Student: A lone tryptophan stands out at this site, among helices and loops of a Streptomyces response regulator receiver domain.

The target is: MTAVPGPITVVIADDERTVRESLALILEAQPDLEVVATAADGETALRTCTELRPDVALLDVRMPGRDGLWVLAALAGRGLVGPGPGAVQVLMLTTFDHARYQADAVAHGARGVLLKSLPWEELVAQVRAAHGARHRG

The starting minibinder is: DEEEEEREELLAQAKMQLGWFREFMFSLDDDDDDDDLEEAREMYDEAEEIVHDGGDDGDLSIDKLRQAREKLRDAFKELRRILRRRRRRRRRRQ

Folding the sequences together gives this model.
């Protein structure tokens, strides 16, 4: 019997449909993970994360209009990001230039900035790690 | 320039997505009571052919890379549908 409570809930925000589909596939295939919503833009991502309070949010850095860093800052300003129970653990995603965004993301409480080119097993490991760090506070 | 940066980004994404699909398919349980993976595999093969047809030199146009991206989207979408169906079957058996 499992001792783990319900699955780790995840929201995916990325304007590229192919990326949303592949991320959702990879995460949904994991028995301990559940994708509870996806968002194609920053305003939807902010609303969804605020309403659903997922355990982990994967935020693409570059989205048209309100980008991922804007979403992160807005969540942080609402007190929804950071250590502690109930906080959304944010992992930013980028294709290149992850070092360029690292300081801003960390300053607003993101767990990290990941390259989209990571092997999918490492991405899953990072999602699990972000959730685990939240419980230890 | 910006066009060359876009091409390189699309190529990197295509290679990553092809690799994710291939390795993910390899990681699936070898339950042979489900034949419906073949359609997703055909969609993957079409995308792989587009990237391979761009050649051993890797000189793919942006239009071809966008085509490969769309084929990969379809392949992942189909695989998601299949795995959701498999998950529902397992939960009903409990």
């Amino acid at each position: 019997m499992t001792a783990v409570p319900g699955p780790i809930t995840v929201v995916i925000a990325d304007d590229e449909r192919t990326v949303r589909e592949s991320l959702a596939l990879i995460l949904e295939a994991q028995p301990d993970l559940e994708v509870v919503a996806t968002a194609a833009d920053g305003e939807t991502a902010l609303r969804t994360c605020t309403e659903l309070r997922p355990d982990v949010a994967l935020l693409d850095v570059r989205m048209p209009g309100r980008d991922g860093l804007w979403v992160l800052a807005a969540l942080a300003g609402r007190g929804l990001v950071g250590p502690g129970p109930g906080a959304v653990q944010v992992l930013m995603l980028t294709t290149f230039d992850h070092a360029r965004y690292q300081a801003d993301a960390v300053a607003h409480g993101a767990r990290g900035v990941l390259l989209k080119s990571l092997p999918w097993e490492e991405l899953v490991a990072q999602v699990r790690a972000a959730h685990g760090a939240r419980h230890r506070g | 320039d910006e066009e060359e940066e876009e091409r390189e980004e699309l190529l990197a994404q295509a290679k990553m997505q092809l690799g994710w699909f291939r390795e993910f398919m390899f990681s699936l349980d070898d339950d042979d009571d489900d034949d419906d993976l073949e359609e997703a595999r055909e969609m993957y093969d079409e995308a792989e052919e587009i990237v391979h047809d761009g050649g051993d030199d890797g000189d793919l146009s942006i239009d071809k890379l966008r085509q490969a991206r769309e084929k990969l989207r379809d392949a992942f979408k189909e695989l998601r549908r299949i795995l959701r169906r498999r998950r529902r079957r397992r939960r009903r058996r409990q």

Tutor: All structures and binding changes here are computed, with no measurement to confirm them. Each candidate is compared with the template, the best design so far.

Student: Do glutamate 9 to aspartate, leucine 72 to phenylalanine and leucine 79 to glutamine make a better or worse binder?

Tutor: Far worse, by prediction, with no reliable pose. Originally, Glu9 pairs with target Arg62 and Leu79 packs against target Leu25. Shortening one and making the other polar could both hurt, but the replacements cannot be separated.

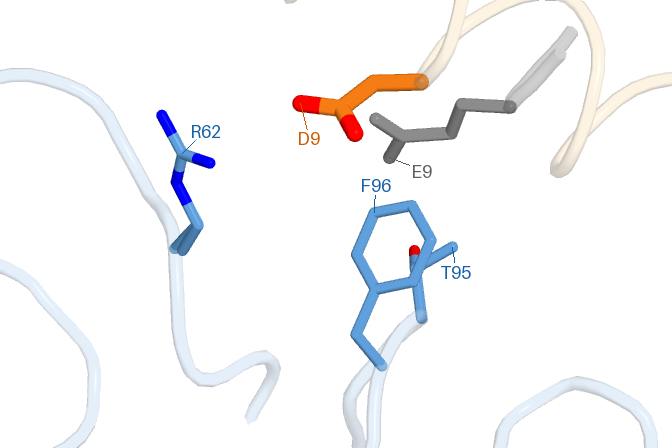
Glutamate 9 to aspartate near target Arg62 and Phe96, with the old side chain gray, the new orange and target residues blue. Throughout, dashed lines are the polar contacts of just the one model drawn; some don't hold up in repeat predictions, and the text doesn't count them.

Student: What consequence do glutamate 8 to glutamine, glutamine 17 to proline and leucine 72 to glutamate have?

Tutor: Predicted binding weakens. Position 17 loses its packing on target Thr18 and hydrogen bond to Ser22. Proline may disturb the binder's first helix, though the other replacements could contribute.

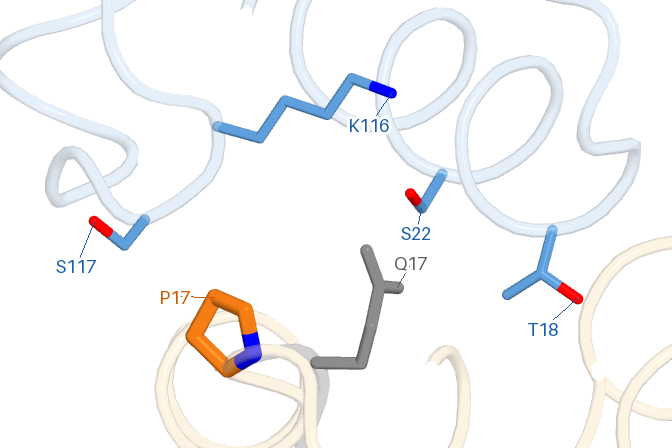
Glutamine 17 to proline near target Thr18 and Ser22.

Student: With glutamine 17 to valine, is the complex more or less stable?

Tutor: More stable, as modelled, so this becomes the template. Valine gives up the hydrogen bond but stays against target Thr18, while binder Met16 and Trp20 gain contact with target Val19. A compact side chain may let the helix settle closer.

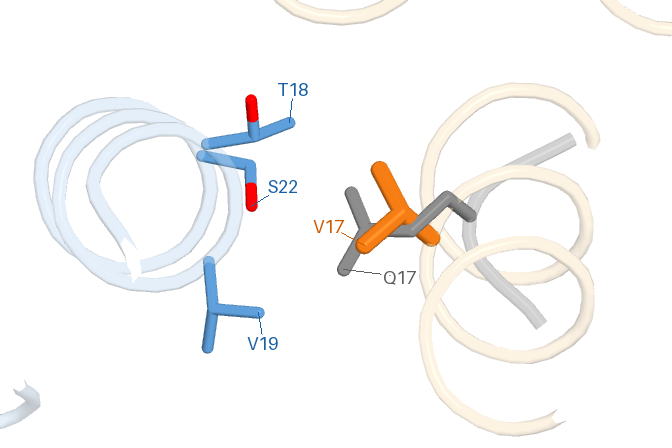
Glutamine 17 to valine near target Thr18, Val19 and Ser22.

Student: How would you describe the impact of phenylalanine 21 to leucine?

Tutor: Negative, by prediction. Neither side chain touches the target steadily. Binder Arg69 loses a backbone hydrogen bond to target Thr18, but other contacts form, leaving the cause unclear.

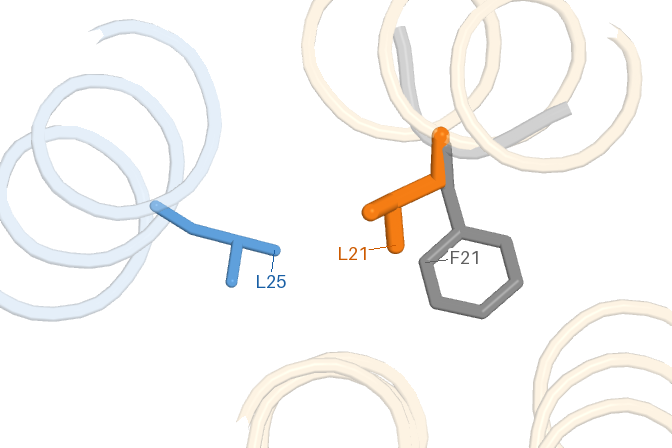
Phenylalanine 21 to leucine near target Leu25.

Student: Does phenylalanine 24 to aspartate make a better or worse binder?

Tutor: Far worse in the model, which finds no convincing pose. The ring lies against target Leu25, Ile26, Ala29 and Trp120, a nonpolar patch where burying a charge is probably costly.

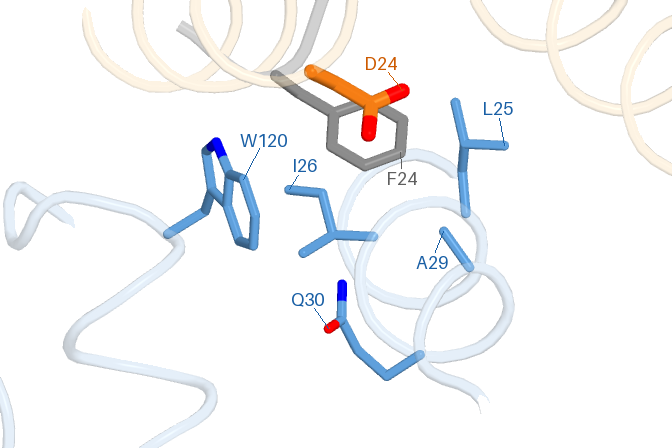
Phenylalanine 24 to aspartate near target Leu25, Ile26 and Trp120.

Student: What does glutamate 8 to isoleucine do to binding?

Tutor: Predicted binding is essentially unchanged, and the template stays. Glutamate only grazes target Phe96, and isoleucine makes no lasting contact.

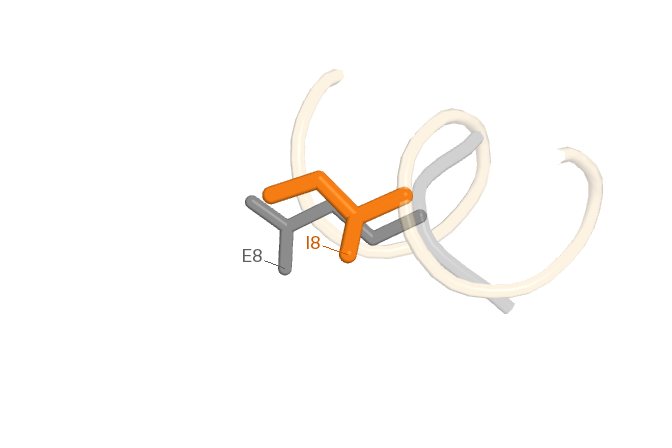
Glutamate 8 to isoleucine, with no target residue close enough to draw.

Student: Does lysine 77 to phenylalanine leave the complex more or less stable?

Tutor: Less stable, as computed. Lysine brushes target Glu21, whereas the ring rests on target Arg17. That contact may not repay losing a positive charge near an acid.

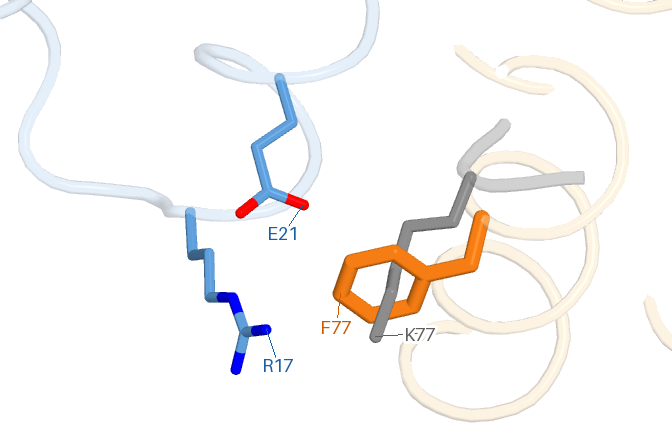
Lysine 77 to phenylalanine near target Arg17 and Glu21.

Student: What is the impact of glutamine 13 to glutamate?

Tutor: Negligible, by prediction, so it is not kept. Glutamine skims target Glu16 and Thr95. Glutamate packs against Glu16, but their like charges may cancel the benefit.

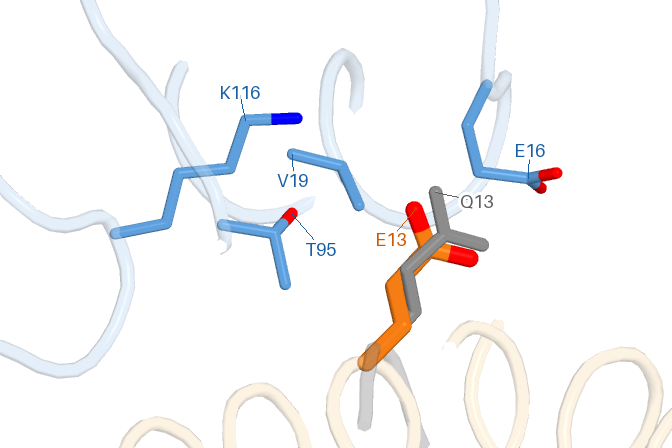
Glutamine 13 to glutamate near target Glu16, Thr95 and Lys116.

Student: Is the binder better or worse with phenylalanine 76 to methionine?

Tutor: Worse, as modelled. This third-helix position keeps target Ser22 and Leu25 but trades Ile26 for Glu21, and binder Trp20 loses target Val19. Methionine may offer less nonpolar packing without adding a charge pair.

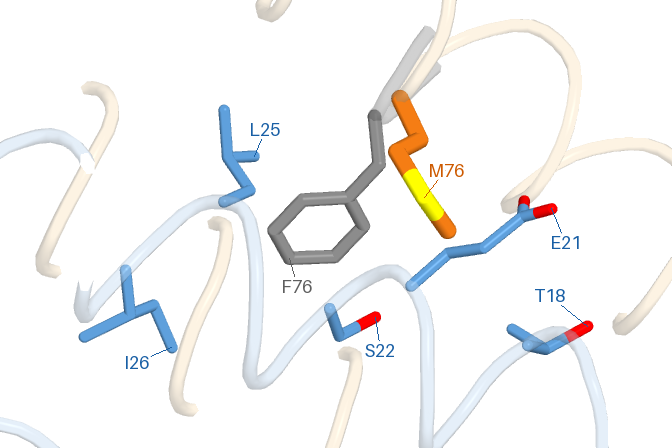
Phenylalanine 76 to methionine near target Glu21, Ser22, Leu25 and Ile26.

Student: What follows from glutamate 9 to isoleucine with arginine 73 to alanine?

Tutor: Weaker predicted binding. Position 9 loses its salt bridge to target Arg62. Alanine removes a like charge beside target Arg17, and new salt bridges form nearby, but binder Met16 and Trp20 leave target Val19. Either replacement could be responsible.

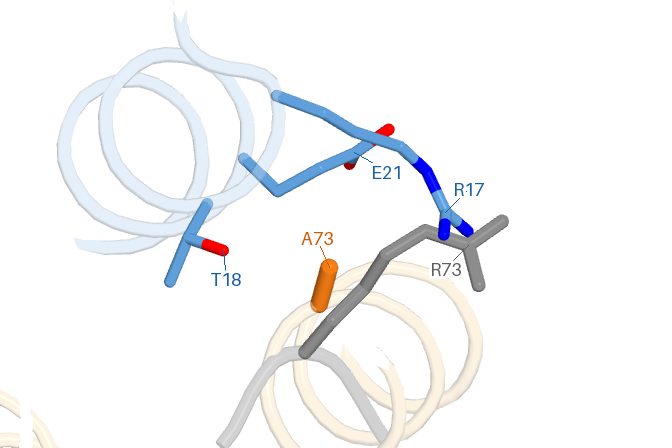
Arginine 73 to alanine near target Arg17, Thr18 and Glu21.

Student: Do leucine 72 to methionine, phenylalanine 76 to methionine and arginine 80 to lysine raise or lower stability?

Tutor: They lower it in the model. Met76 again misses target Ile26. Lys80 lacks arginine's salt bridge to target Glu28, and packing around target Leu25 thins. Position 72 still only grazes target Thr18.

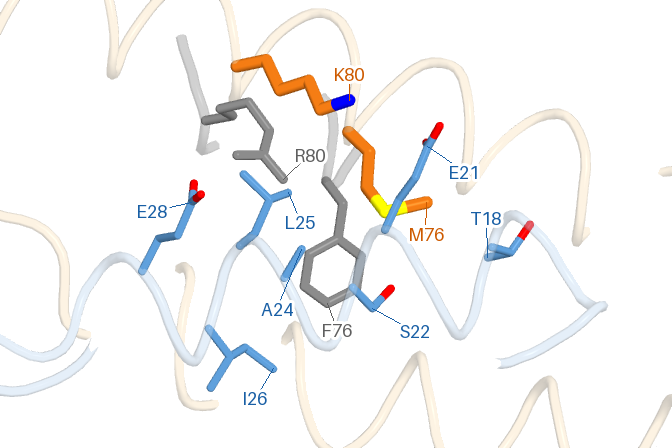
Phenylalanine 76 to methionine and arginine 80 to lysine near target Glu21, Leu25 and Glu28.

Student: How would you describe alanine 14 to leucine with phenylalanine 76 to arginine?

Tutor: Positive, by prediction, and both enter the template. Arg76 gives up target Ile26 but keeps Ser22 and Leu25 and forms a salt bridge with Glu21. Its long stem and charged tip seem suited to this mixed surface. Leu14 has no steady target contact, though it may help indirectly.

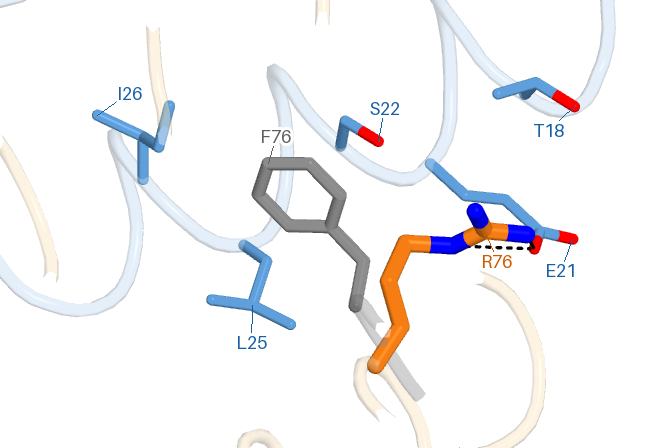
Phenylalanine 76 to arginine near target Glu21, Ser22 and Leu25.

Student: Do glutamate 9 to tyrosine, glutamine 13 to glutamate and phenylalanine 21 to leucine make a better or worse binder?

Tutor: Better, as computed, and all three carry forward. Position 9, by now out of steady contact, gains packing on target Arg62, Thr95 and Phe96. Glu13 trades a hydrogen bond to target Glu16 for one to Thr95 and pairs with Lys116, despite nearby Asp14, Glu16 and Asp60. Leu21 touches the target less than phenylalanine does. Earlier, Glu13 alone is neutral and Leu21 unfavorable, so tyrosine or the changed context may explain the gain.

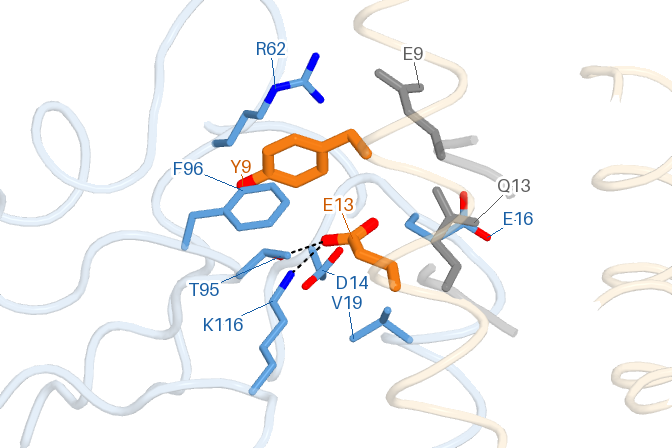
Glutamine 13 to glutamate and glutamate 9 to tyrosine near target Arg62, Thr95, Phe96 and Lys116.

Student: What consequence does valine 17 to isoleucine have?

Tutor: Predicted binding becomes much weaker. Isoleucine keeps target Thr18 and Val19 but loses Ser22, and binder Leu14 comes off Thr18. One extra carbon may be too much here.

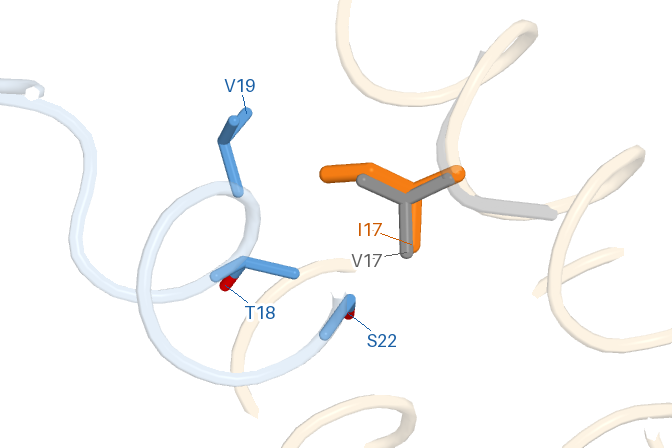
Valine 17 to isoleucine near target Thr18, Val19 and Ser22.

Student: With glutamate 13 to methionine, tryptophan 20 to tyrosine and arginine 69 to alanine, is the complex more or less stable?

Tutor: Far less stable, as modelled. Met13 loses the polar links to target Thr95 and Lys116, and Ala69 the salt bridge to target Glu16. The smaller Tyr20 keeps target Trp120 but loses Val19, Leu23, Leu123 and a hydrogen bond to Leu118's backbone. No single loss can take the blame.

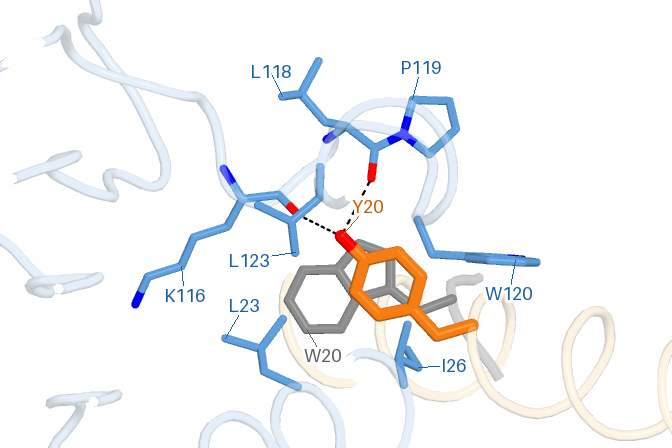
Tryptophan 20 to tyrosine near target Leu23, Leu118, Trp120 and Leu123.

Student: What is the impact of phenylalanine 24 to methionine?

Tutor: Strongly negative, by prediction. Methionine keeps target Leu25 and Ile26 but misses Ala29 and Trp120. Being nonpolar is apparently insufficient without the ring's breadth.

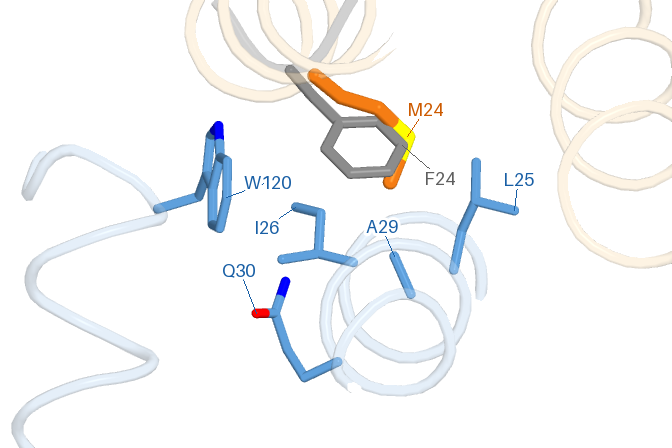
Phenylalanine 24 to methionine near target Leu25, Ile26, Ala29 and Trp120.

Student: Is the binder better or worse with glutamate 13 to valine, leucine 21 to threonine and glutamate 70 to glutamine?

Tutor: Far worse, as computed. Val13 loses the links to target Thr95 and Lys116, and binder Tyr9 leaves its packing partners. Positions 21 and 70 have little or no target contact, which suggests position 13 without proving it.

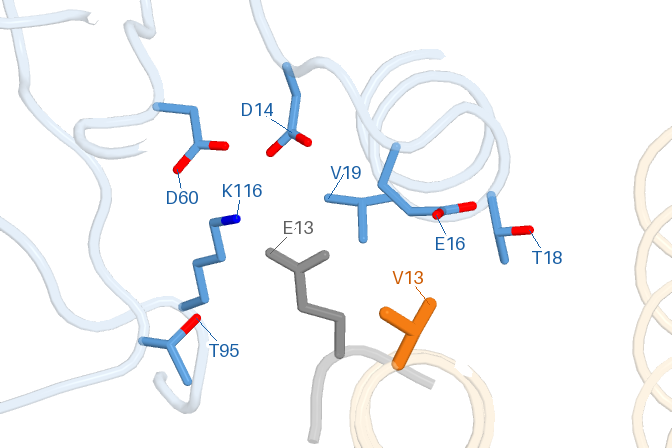
Glutamate 13 to valine near target Glu16, Thr95 and Lys116.

Student: What does valine 17 to histidine do to binding?

Tutor: Predicted binding weakens sharply, and no dependable pose emerges. A polar ring probably cannot fit where valine nestles against target Thr18, Val19 and Ser22.

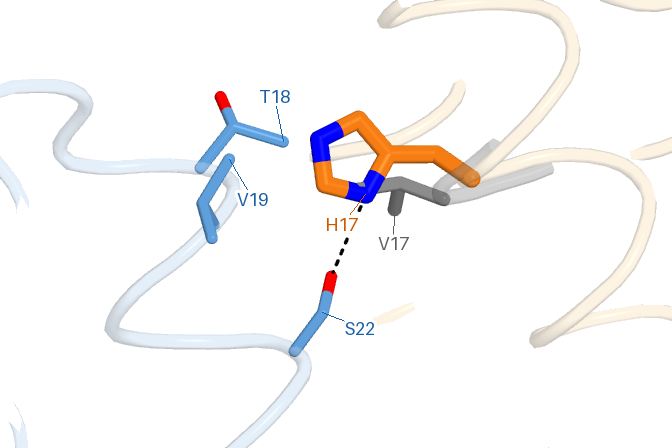
Valine 17 to histidine near target Thr18, Val19 and Ser22.

Student: Which design is best overall?

Tutor: The template carrying Tyr9, Glu13, Leu14, Val17, Leu21 and Arg76. It is predicted to bind far better than the start, with a confidently modelled interface.

Its sequence is: DEEEEEREYLLAELKMVLGWLREFMFSLDDDDDDDDLEEAREMYDEAEEIVHDGGDDGDLSIDKLRQAREKLRDARKELRRILRRRRRRRRRRQ

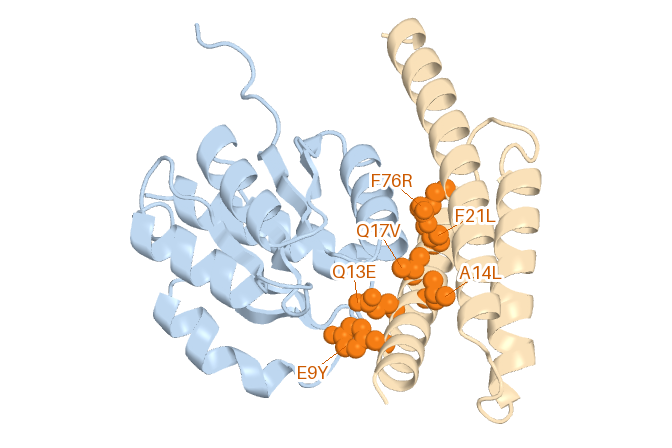
The whole final complex, with the target pale blue, the binder pale orange and side chains differing from the start as orange spheres.

Student: What does this target want from a binder?

Tutor: The predictions favor two aromatic anchors around target Trp120: phenylalanine at binder position 24 and tryptophan at 20, though the latter is never replaced alone. Position 17 suits a compact valine against target Thr18, Val19 and Ser22. Beside the target loops, they favor Tyr9 on Phe96 together with Glu13 reaching Thr95 and Lys116. On the binder's third helix, arginines at 69, 76 and 80 meet target Glu16, Glu21 and Glu28, while Leu79 covers target Leu25, though none of these is isolated as essential.

They argue against aspartate or methionine at 24, isoleucine or histidine at 17, methionine at 76 and phenylalanine at 77. Less certainly, they discourage proline at 17 and nonpolar residues at 13.